A phenylalanine on one of the target's helices sat in the middle of this site, with aliphatic side chains and a methionine to one side and a lysine and an asparagine nearby. The target was a putative restriction endonuclease domain-containing protein from Cytophagia.

Target sequence: MQLPLHIPQLDGFTDDELVKFCLANPELTIERDEHGILYINMFPTQLLTSTNSSELNGEFVIWNRKAKTGKVIDSNGGFFLKDKSMKAPDVAWIRREQWEALSKKEKHSFPHLAPDFVLELASDSDNLDVVKEKMEKWLANGVRLAWLISPEEKLTYIYRPEQSVETKAFTETLSGEDVMIGFETVLADILEE

Starting minibinder, 81 residues: NDDDDIRVREREVDGDLFILIYNEDDEIVRVLFYSKEFDVTPRPFYHDDGTVTVEATYRDDDGERVLLFTFDRDGRLISRR

Co-folded model of the target and the binder:
């Protein structure tokens, strides 16, 4: 669970100042919302959430090594978005063309781009309504497919531009659709509760 | 809402910002750092008496320097060397 950090000296950070702050504090994940408020995690991730995050990343990495159509980014990869926020989703995927267009400098920093796909893994400490709002902001910033995974509910919320949210049970097949072509997973097979 | 905010104290020392983050028991559990001028790698050491020592490695074109900053439980700077 991330909490806001209200310190006047941090208000109005440029993107470069924010990157410098993040790099000086590598043990924490720091995000910025569209209003410039910084958010940090107060506590380590619970073990169950950590193992589930690892299993999810593994699913995408294994598929992508065979498909070779993009790059998978773990929870430590930050993205500057067009609404001026900076977010690090639990999993992201960038199509190869977008990855190849990044300069070397951009690859060694936090690029200004929206991933093609993002995934947020909710923990039992998260306010699910807040995470649902975050998913809508991902879409508004140009993400093409987004998943909110709720292990507590055993449900996946699927967000697509200009479409209502679809819900799938963990026993149903999740598809990368026309975004991550050929990707499929069944969360009941890989996640713990 | 005040209950949703992180409890913090900030201290500016020689233009550098230290942010001390507290848990519910008034213990310092994290230290964040920002320097506008320098590349700095902070390494906090949390002591049993509730004080924290931050080992800050400053890097510039001339090399690196290591400074130690110790803050008491209330976040007051009590040592710098």
């Amino acid at each position: 669970m991330q909490l806001p950090l209200h310190i006047p000296q941090l208000d109005g950070f440029t993107d470069d100042e924010l990157v410098k702050f993040c790099l000086a504090n590598p043990e924490l994940t720091i995000e910025r919302d569209e209003h410039g408020i910084l958010y940090i995690n107060m506590f380590p991730t619970q073990l169950l959430t950590s193992t589930n995050s690892s299993e999810l990343n593994g699913e995408f990495v294994i598929w992508n090594r065979k498909a070779k159509t993009g790059k998978v980014i773990d929870s430590n990869g930050g993205f500057f978005l067009k609404d001026k926020s900076m977010k690090a989703p639990d999993v992201a995927w960038i199509r190869r063309e977008q990855w190849e267009a990044l300069s070397k400098k951009e690859k060694h920093s936090f690029p200004h781009l929206a991933p093609d796909f993002v995934l947020e893994l909710a923990s039992d400490s998260d306010n699910l309504d807040v995470v649902k709002e975050k998913m809508e902001k991902w879409l508004a910033n140009g993400v093409r497919l987004a998943w909110l995974i709720s292990p507590e509910e055993k449900l996946t919320y699927i967000y697509r531009p200009e479409q209502s949210v679809e819900t799938k049970a963990f026993t149903e097949t999740l598809s990368g659709e026309d975004v991550m072509i050929g990707f499929e997973t069944v969360l009941a097979d890989i996640l713990e509760e | 809402n005040d209950d949703d905010d992180i409890r913090v104290r900030e201290r500016e020392v020689d233009g550098d910002l230290f942010i001390l983050i507290y848990n519910e028991d008034d213990e310092i559990v994290r230290v964040l750092f920002y320097s506008k001028e320098f590349d700095v790698t902070p390494r906090p050491f949390y002591h049993d008496d509730g004080t924290v020592t931050v080992e800050a490695t400053y890097r510039d074109d001339d090399g690196e320097r290591v400074l130690l900053f110790t803050f008491d439980r209330d976040g007051r700077l009590i040592s710098r060397r």

All structures and outcomes here are a prediction model's expectations, and real binding may differ.

That phenylalanine, target F21, was covered by I19, L32 and Y34 from the binder's second and third strands. Binder I6 and I21 lay against target M42, while backbone hydrogen bonds tied the third strand and the following loop to target N25 and K20. Every substitution below was in the binder, and "the parent" means the best design at that point.

Round 1 tried I19T, V31F, L32A and P42K, and the model rated the variant less likely to bind. It could not be placed reliably on the target. I19 and L32 had both covered target F21, so shrinking them probably removed useful hydrophobic surface, though the other substitutions may have contributed.

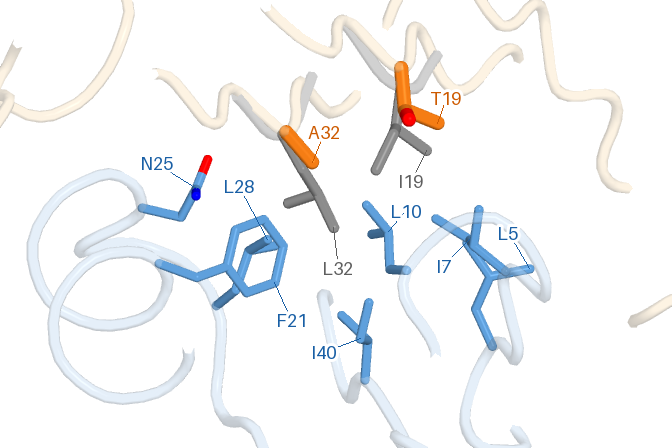
L32A and I19T near target I7, F21 and L28, with old side chains gray, new ones orange and target residues blue. Each close-up shows one of several predicted models, with close polar atoms joined by dashes; the text counts only contacts that most of the models share.

Round 2 combined I6L, E10D, F33Y and E37L, which made predicted binding far less likely. I6 had rested against target L3, I40 and M42, and the backbone of F33 had bonded to target N25, while both glutamates were peripheral. With no dependable complex to inspect, the cause stayed unclear.

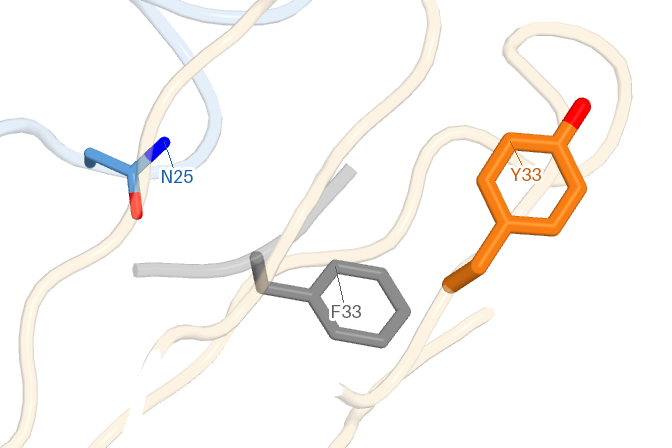
F33Y beside target N25, with the variant laid onto the parent's pose.

With I6L, Y34R and D39S, round 3 was much less likely to bind, by the model. No convincing binding mode emerged. Y34 had lain against target F13, K20 and F21, and an arginine plausibly suited neither the aromatic rings nor the lysine's positive charge.

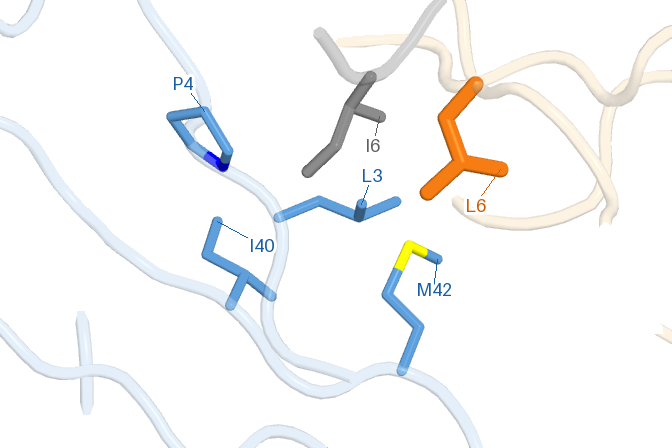
I6L among target L3, I40 and M42.

Round 4 introduced F33A, K36D and F38D, and the modelled chance of binding fell steeply. These residues had bonded to target N25 or K20 through the backbone, which the replacements could in principle still do. The variant's position was nevertheless uncertain, perhaps because the old side chains had helped shape the strand and loop.

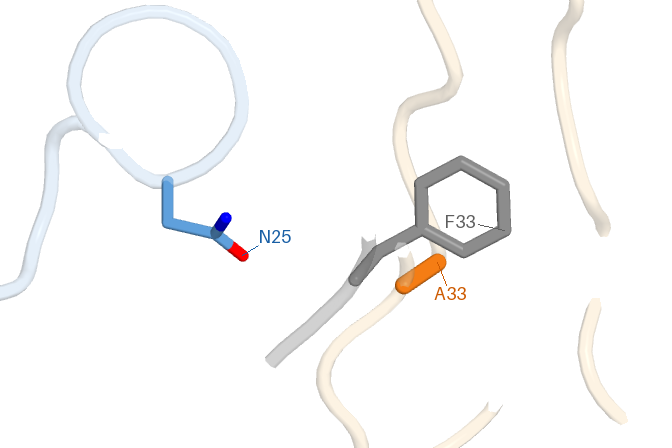
F33A next to target N25.

I19L and L32Q, in round 5, left the design far less likely to bind in the prediction. The model settled on no clear arrangement. L32 had sat against target F21, N25 and L28, so I suspect the cost of burying a polar amide, although altered branching at binder position 19 could also have mattered.

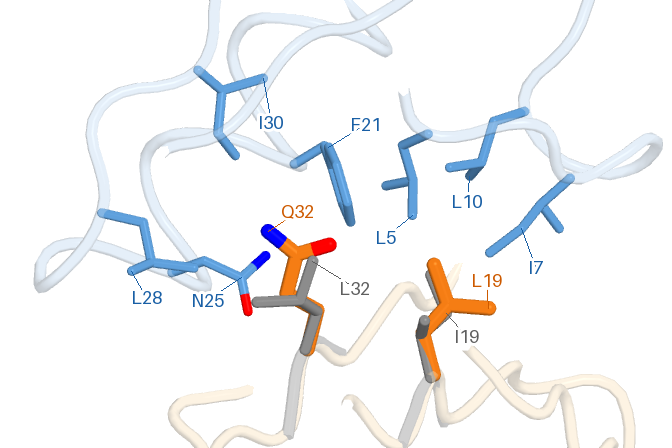
L32Q and I19L overlaid on the parent's pose, near target I7, F21 and L28.

Round 6 brought L17Y, F33H and Y34N, and binding became much less likely by the model. There was no trustworthy complex. Asparagine was probably too small and polar to replace a ring against target F13 and F21, while tyrosine added bulk where L17 had met target Q9.

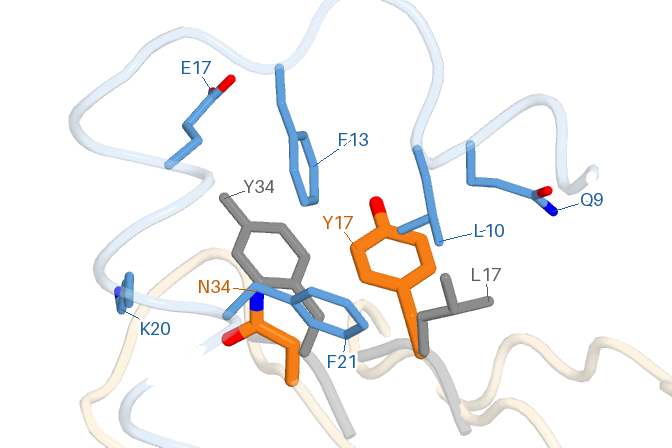
Y34N and L17Y on the parent's pose, with target Q9, F13 and F21.

For round 7, I6V, V8N and Y34D gave a design predicted to be far less likely to bind. It too lacked a reliable placement. Each substitution took away nonpolar surface, which presumably weakened the cover over target M42, I7 and F21, respectively.

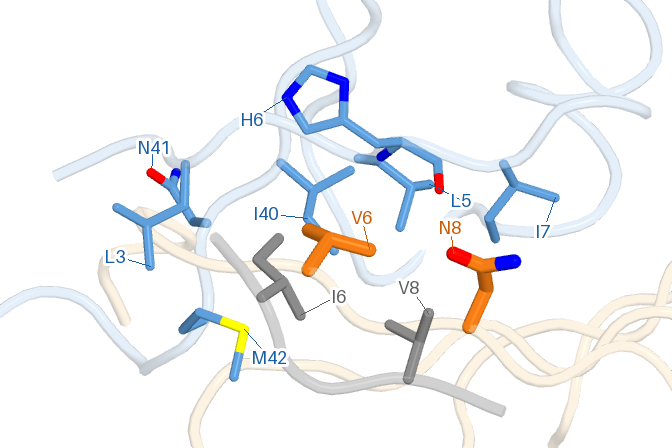
I6V and V8N superimposed on the parent's pose, near target L3, I7 and M42.

Round 8 tried I6F, F38Y and V40A, and the model rated the variant more likely to bind. In its loop, F6 kept target L3 and M42 and exchanged target I40 for F43. Y38 retained the backbone bond to target K20, and A40 only grazed target A24, as the valine had. Elsewhere, binder E10 reached target I7, binder I21 reached target L3, and binder R30 hydrogen-bonded to the backbone of target M42. An aromatic ring meeting another is an appealing explanation, but I6F was not tested alone. All three substitutions were carried forward.

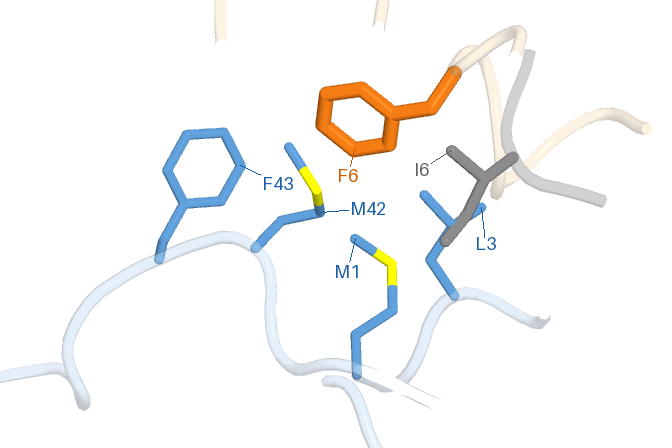
I6F with target M1, L3, M42 and F43, the old binder laid onto the new pose.

Round 9 made L17I, I21V and L32M, lowering the predicted likelihood of binding. M32 kept the same partners as leucine, but I17 lost target L10 and the shorter V21 lost target L3. Even conservative swaps apparently left the second strand short of reach.

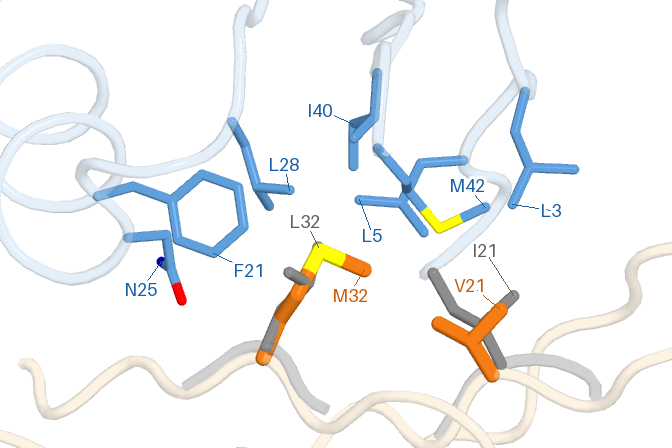
L32M and I21V near target L3, F21, L28 and M42.

Round 10 paired I19A with I21A, and the model found binding far less likely. The isoleucines had together spanned target L3, I7, L10, F21 and M42. Cutting them back to methyl groups probably hollowed out the interface, and no credible complex remained.

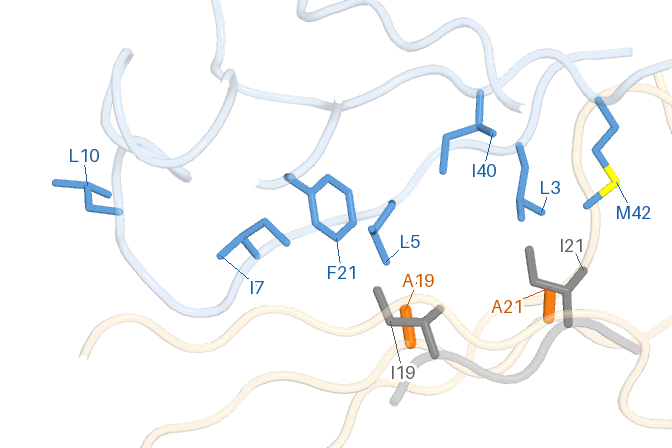
I19A and I21A facing target L3, I7, F21 and M42.

After F6L and L32V in round 11, the design was less likely to bind, by the model. L6 kept the ring's partners, whereas V32 held target F21 and L28 but lost target N25 and I40. Binder V8 also came away from target I7, and binder I19 from target F21. That pattern pointed toward the shorter valine without clearing F6L.

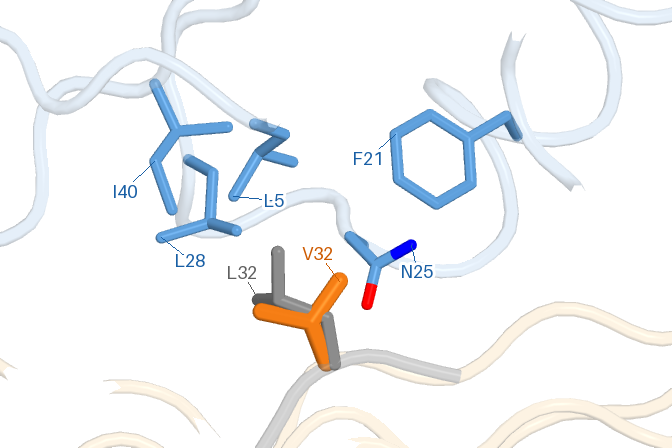
L32V beside target F21, N25, L28 and I40.

Round 12 combined D3L, Y34L, P42A and R73K, and the modelled chance of binding rose. The new loop leucine lay against target M1, Q2 and L3, while L34 kept hydrophobic contact with target F13 and F21. On the fourth strand, A42 formed a backbone-to-backbone hydrogen bond with target A24, plausibly because alanine has the amide hydrogen that proline lacks. K73 made no lasting contact. Binder I21 gained target I40 and binder T41 gained target P26, though binder L32 lost target N25. This variant became the parent.

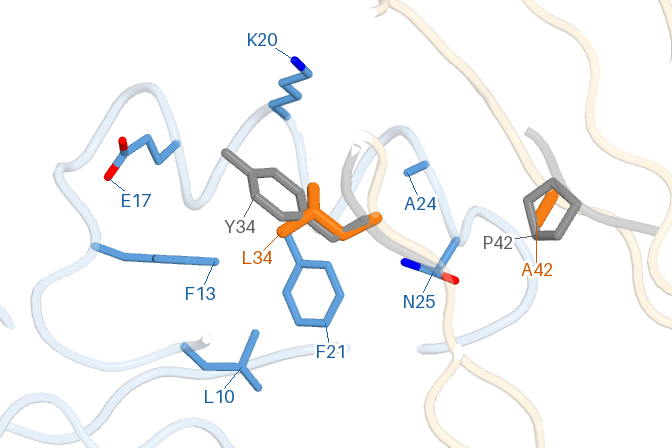
Y34L and P42A with target F13, F21 and A24.

L3D and D74R followed in round 13, making predicted binding more likely. Restoring aspartate gave up the leucine's contacts with the target's N-terminus, and binder loop position 74 had no steady partner before or after. Binder F6 picked up target M1, and binder L32 regained target N25. The contacts did not fully explain the gain, but the leucine at binder position 3 was evidently dispensable. Both substitutions were kept.

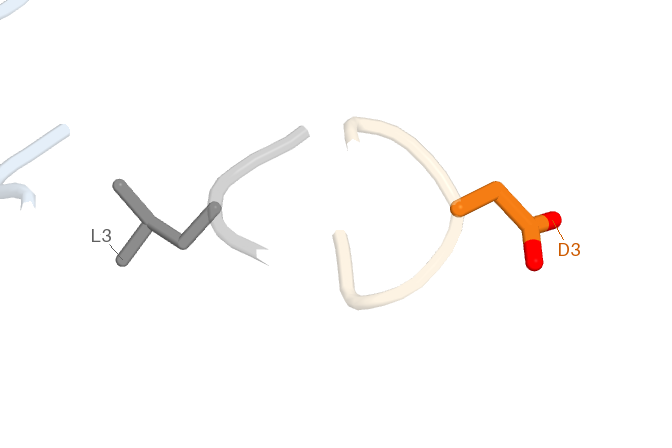
L3D with the old binder laid onto the new pose and no target residue close enough to draw.

Round 14 tested L32F and F33Q, which the model judged far less likely to bind than the parent. No well-defined complex resulted. L32 had fitted among target F21, N25, L28 and I40, a space that may have been too tight for a rigid ring, although losing F33 could also have hurt.

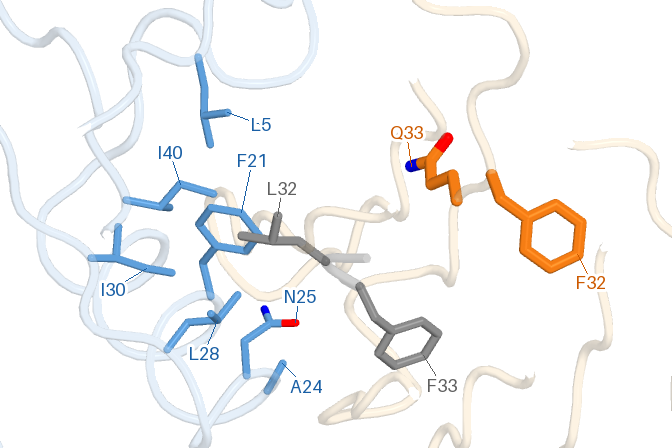
L32F and F33Q placed on the parent's pose, near target F21, N25, L28 and I40.

In round 15, L17K, L32Y and S35Y sharply reduced the predicted likelihood of binding. The binder's placement was again uncertain. Tyrosine probably crowded the space L32 had filled, while the other substitutions put a charge near target Q9 and bulk in the loop bonded to target K20.

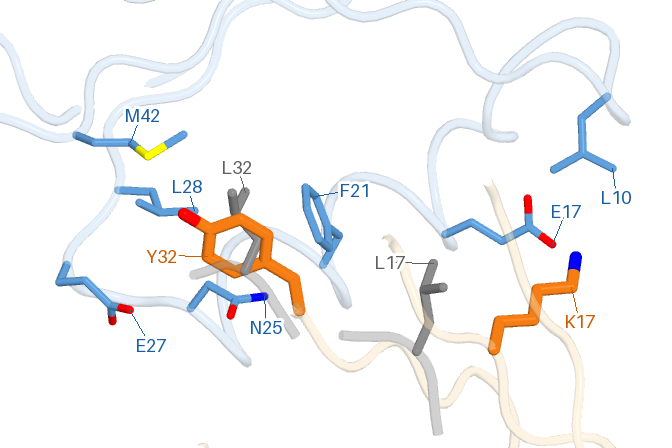
L32Y and L17K with target L10, F21, N25 and L28.

Round 16 introduced Y22F, R30Q, A42V and R43K, and the result was much less likely to bind, by the model. It yielded no reliable complex. Y22 and R43 had made little or no contact, so suspicion fell on losing the R30 bond to the backbone of target M42, or on a branched valine disturbing the pairing with target A24.

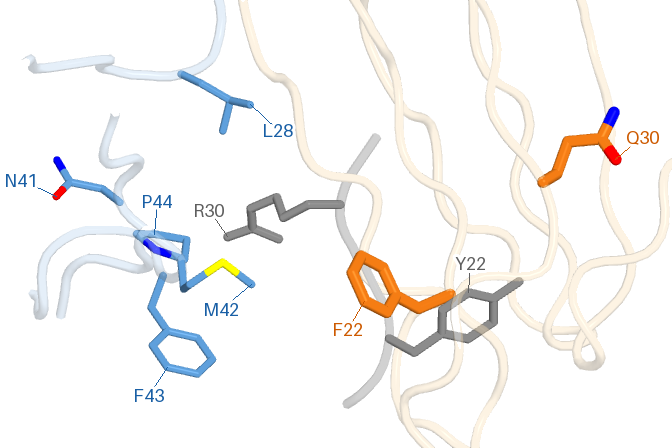
R30Q and Y22F overlaid on the parent's pose, near target N41, M42 and F43.

With R30F, F33Y and P44I in round 17, modelled binding became far less likely. The model could not position the variant with confidence. Phenylalanine could not supply arginine's hydrogen bond to target M42, a plausible cause, but the substitutions near target N25 and E27 were not separated from it.

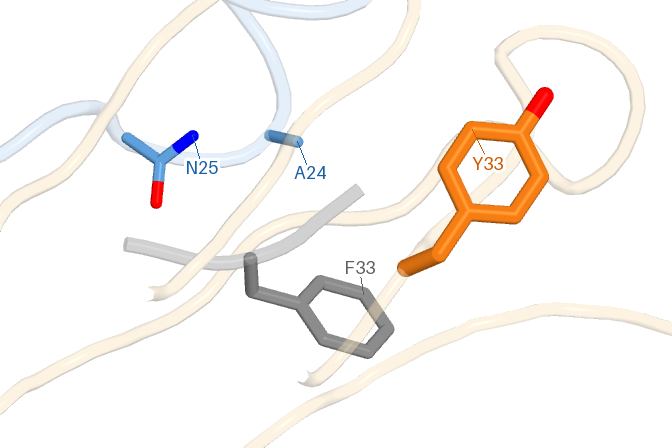
F33Y beside target A24 and N25, with the variant laid onto the parent's pose.

The best design overall came from round 13. It carried I6F, Y34L, F38Y, V40A, P42A, R73K and D74R, had a confidently predicted interface, and was far more likely to bind than the start, by the model.

Final sequence: NDDDDFRVREREVDGDLFILIYNEDDEIVRVLFLSKEYDATARPFYHDDGTVTVEATYRDDDGERVLLFTFDKRGRLISRR

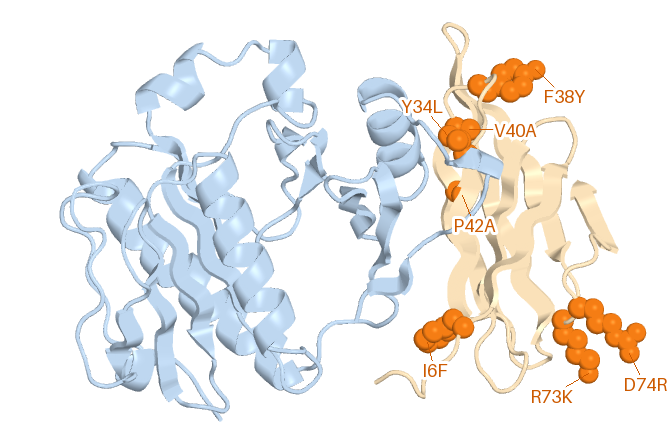
The final complex, with the target pale blue, the binder pale orange and side chains that differ from the start as orange spheres.

For this target, the predictions favored a continuous hydrophobic face running from target F13 and F21 across to target M42 and F43. On the binder, that meant phenylalanine at 6, valine at 8, isoleucines at 19 and 21, and leucines at 17, 32 and 34, with tyrosine also workable at 34. Around that face they favored hydrogen bonds: binder R30 to the backbone of target M42, the binder backbone at 33 to target N25 and at 35, 36 and 38 to target K20, and alanine at binder 42 pairing with target A24.

The things to avoid were polar or charged residues at binder 34, shorter side chains at 19 and 21, and replacing binder R30, L32 or F33. Every variant that altered one of those three was predicted to do worse, though always alongside other substitutions, so these are patterns across rounds and not isolated effects.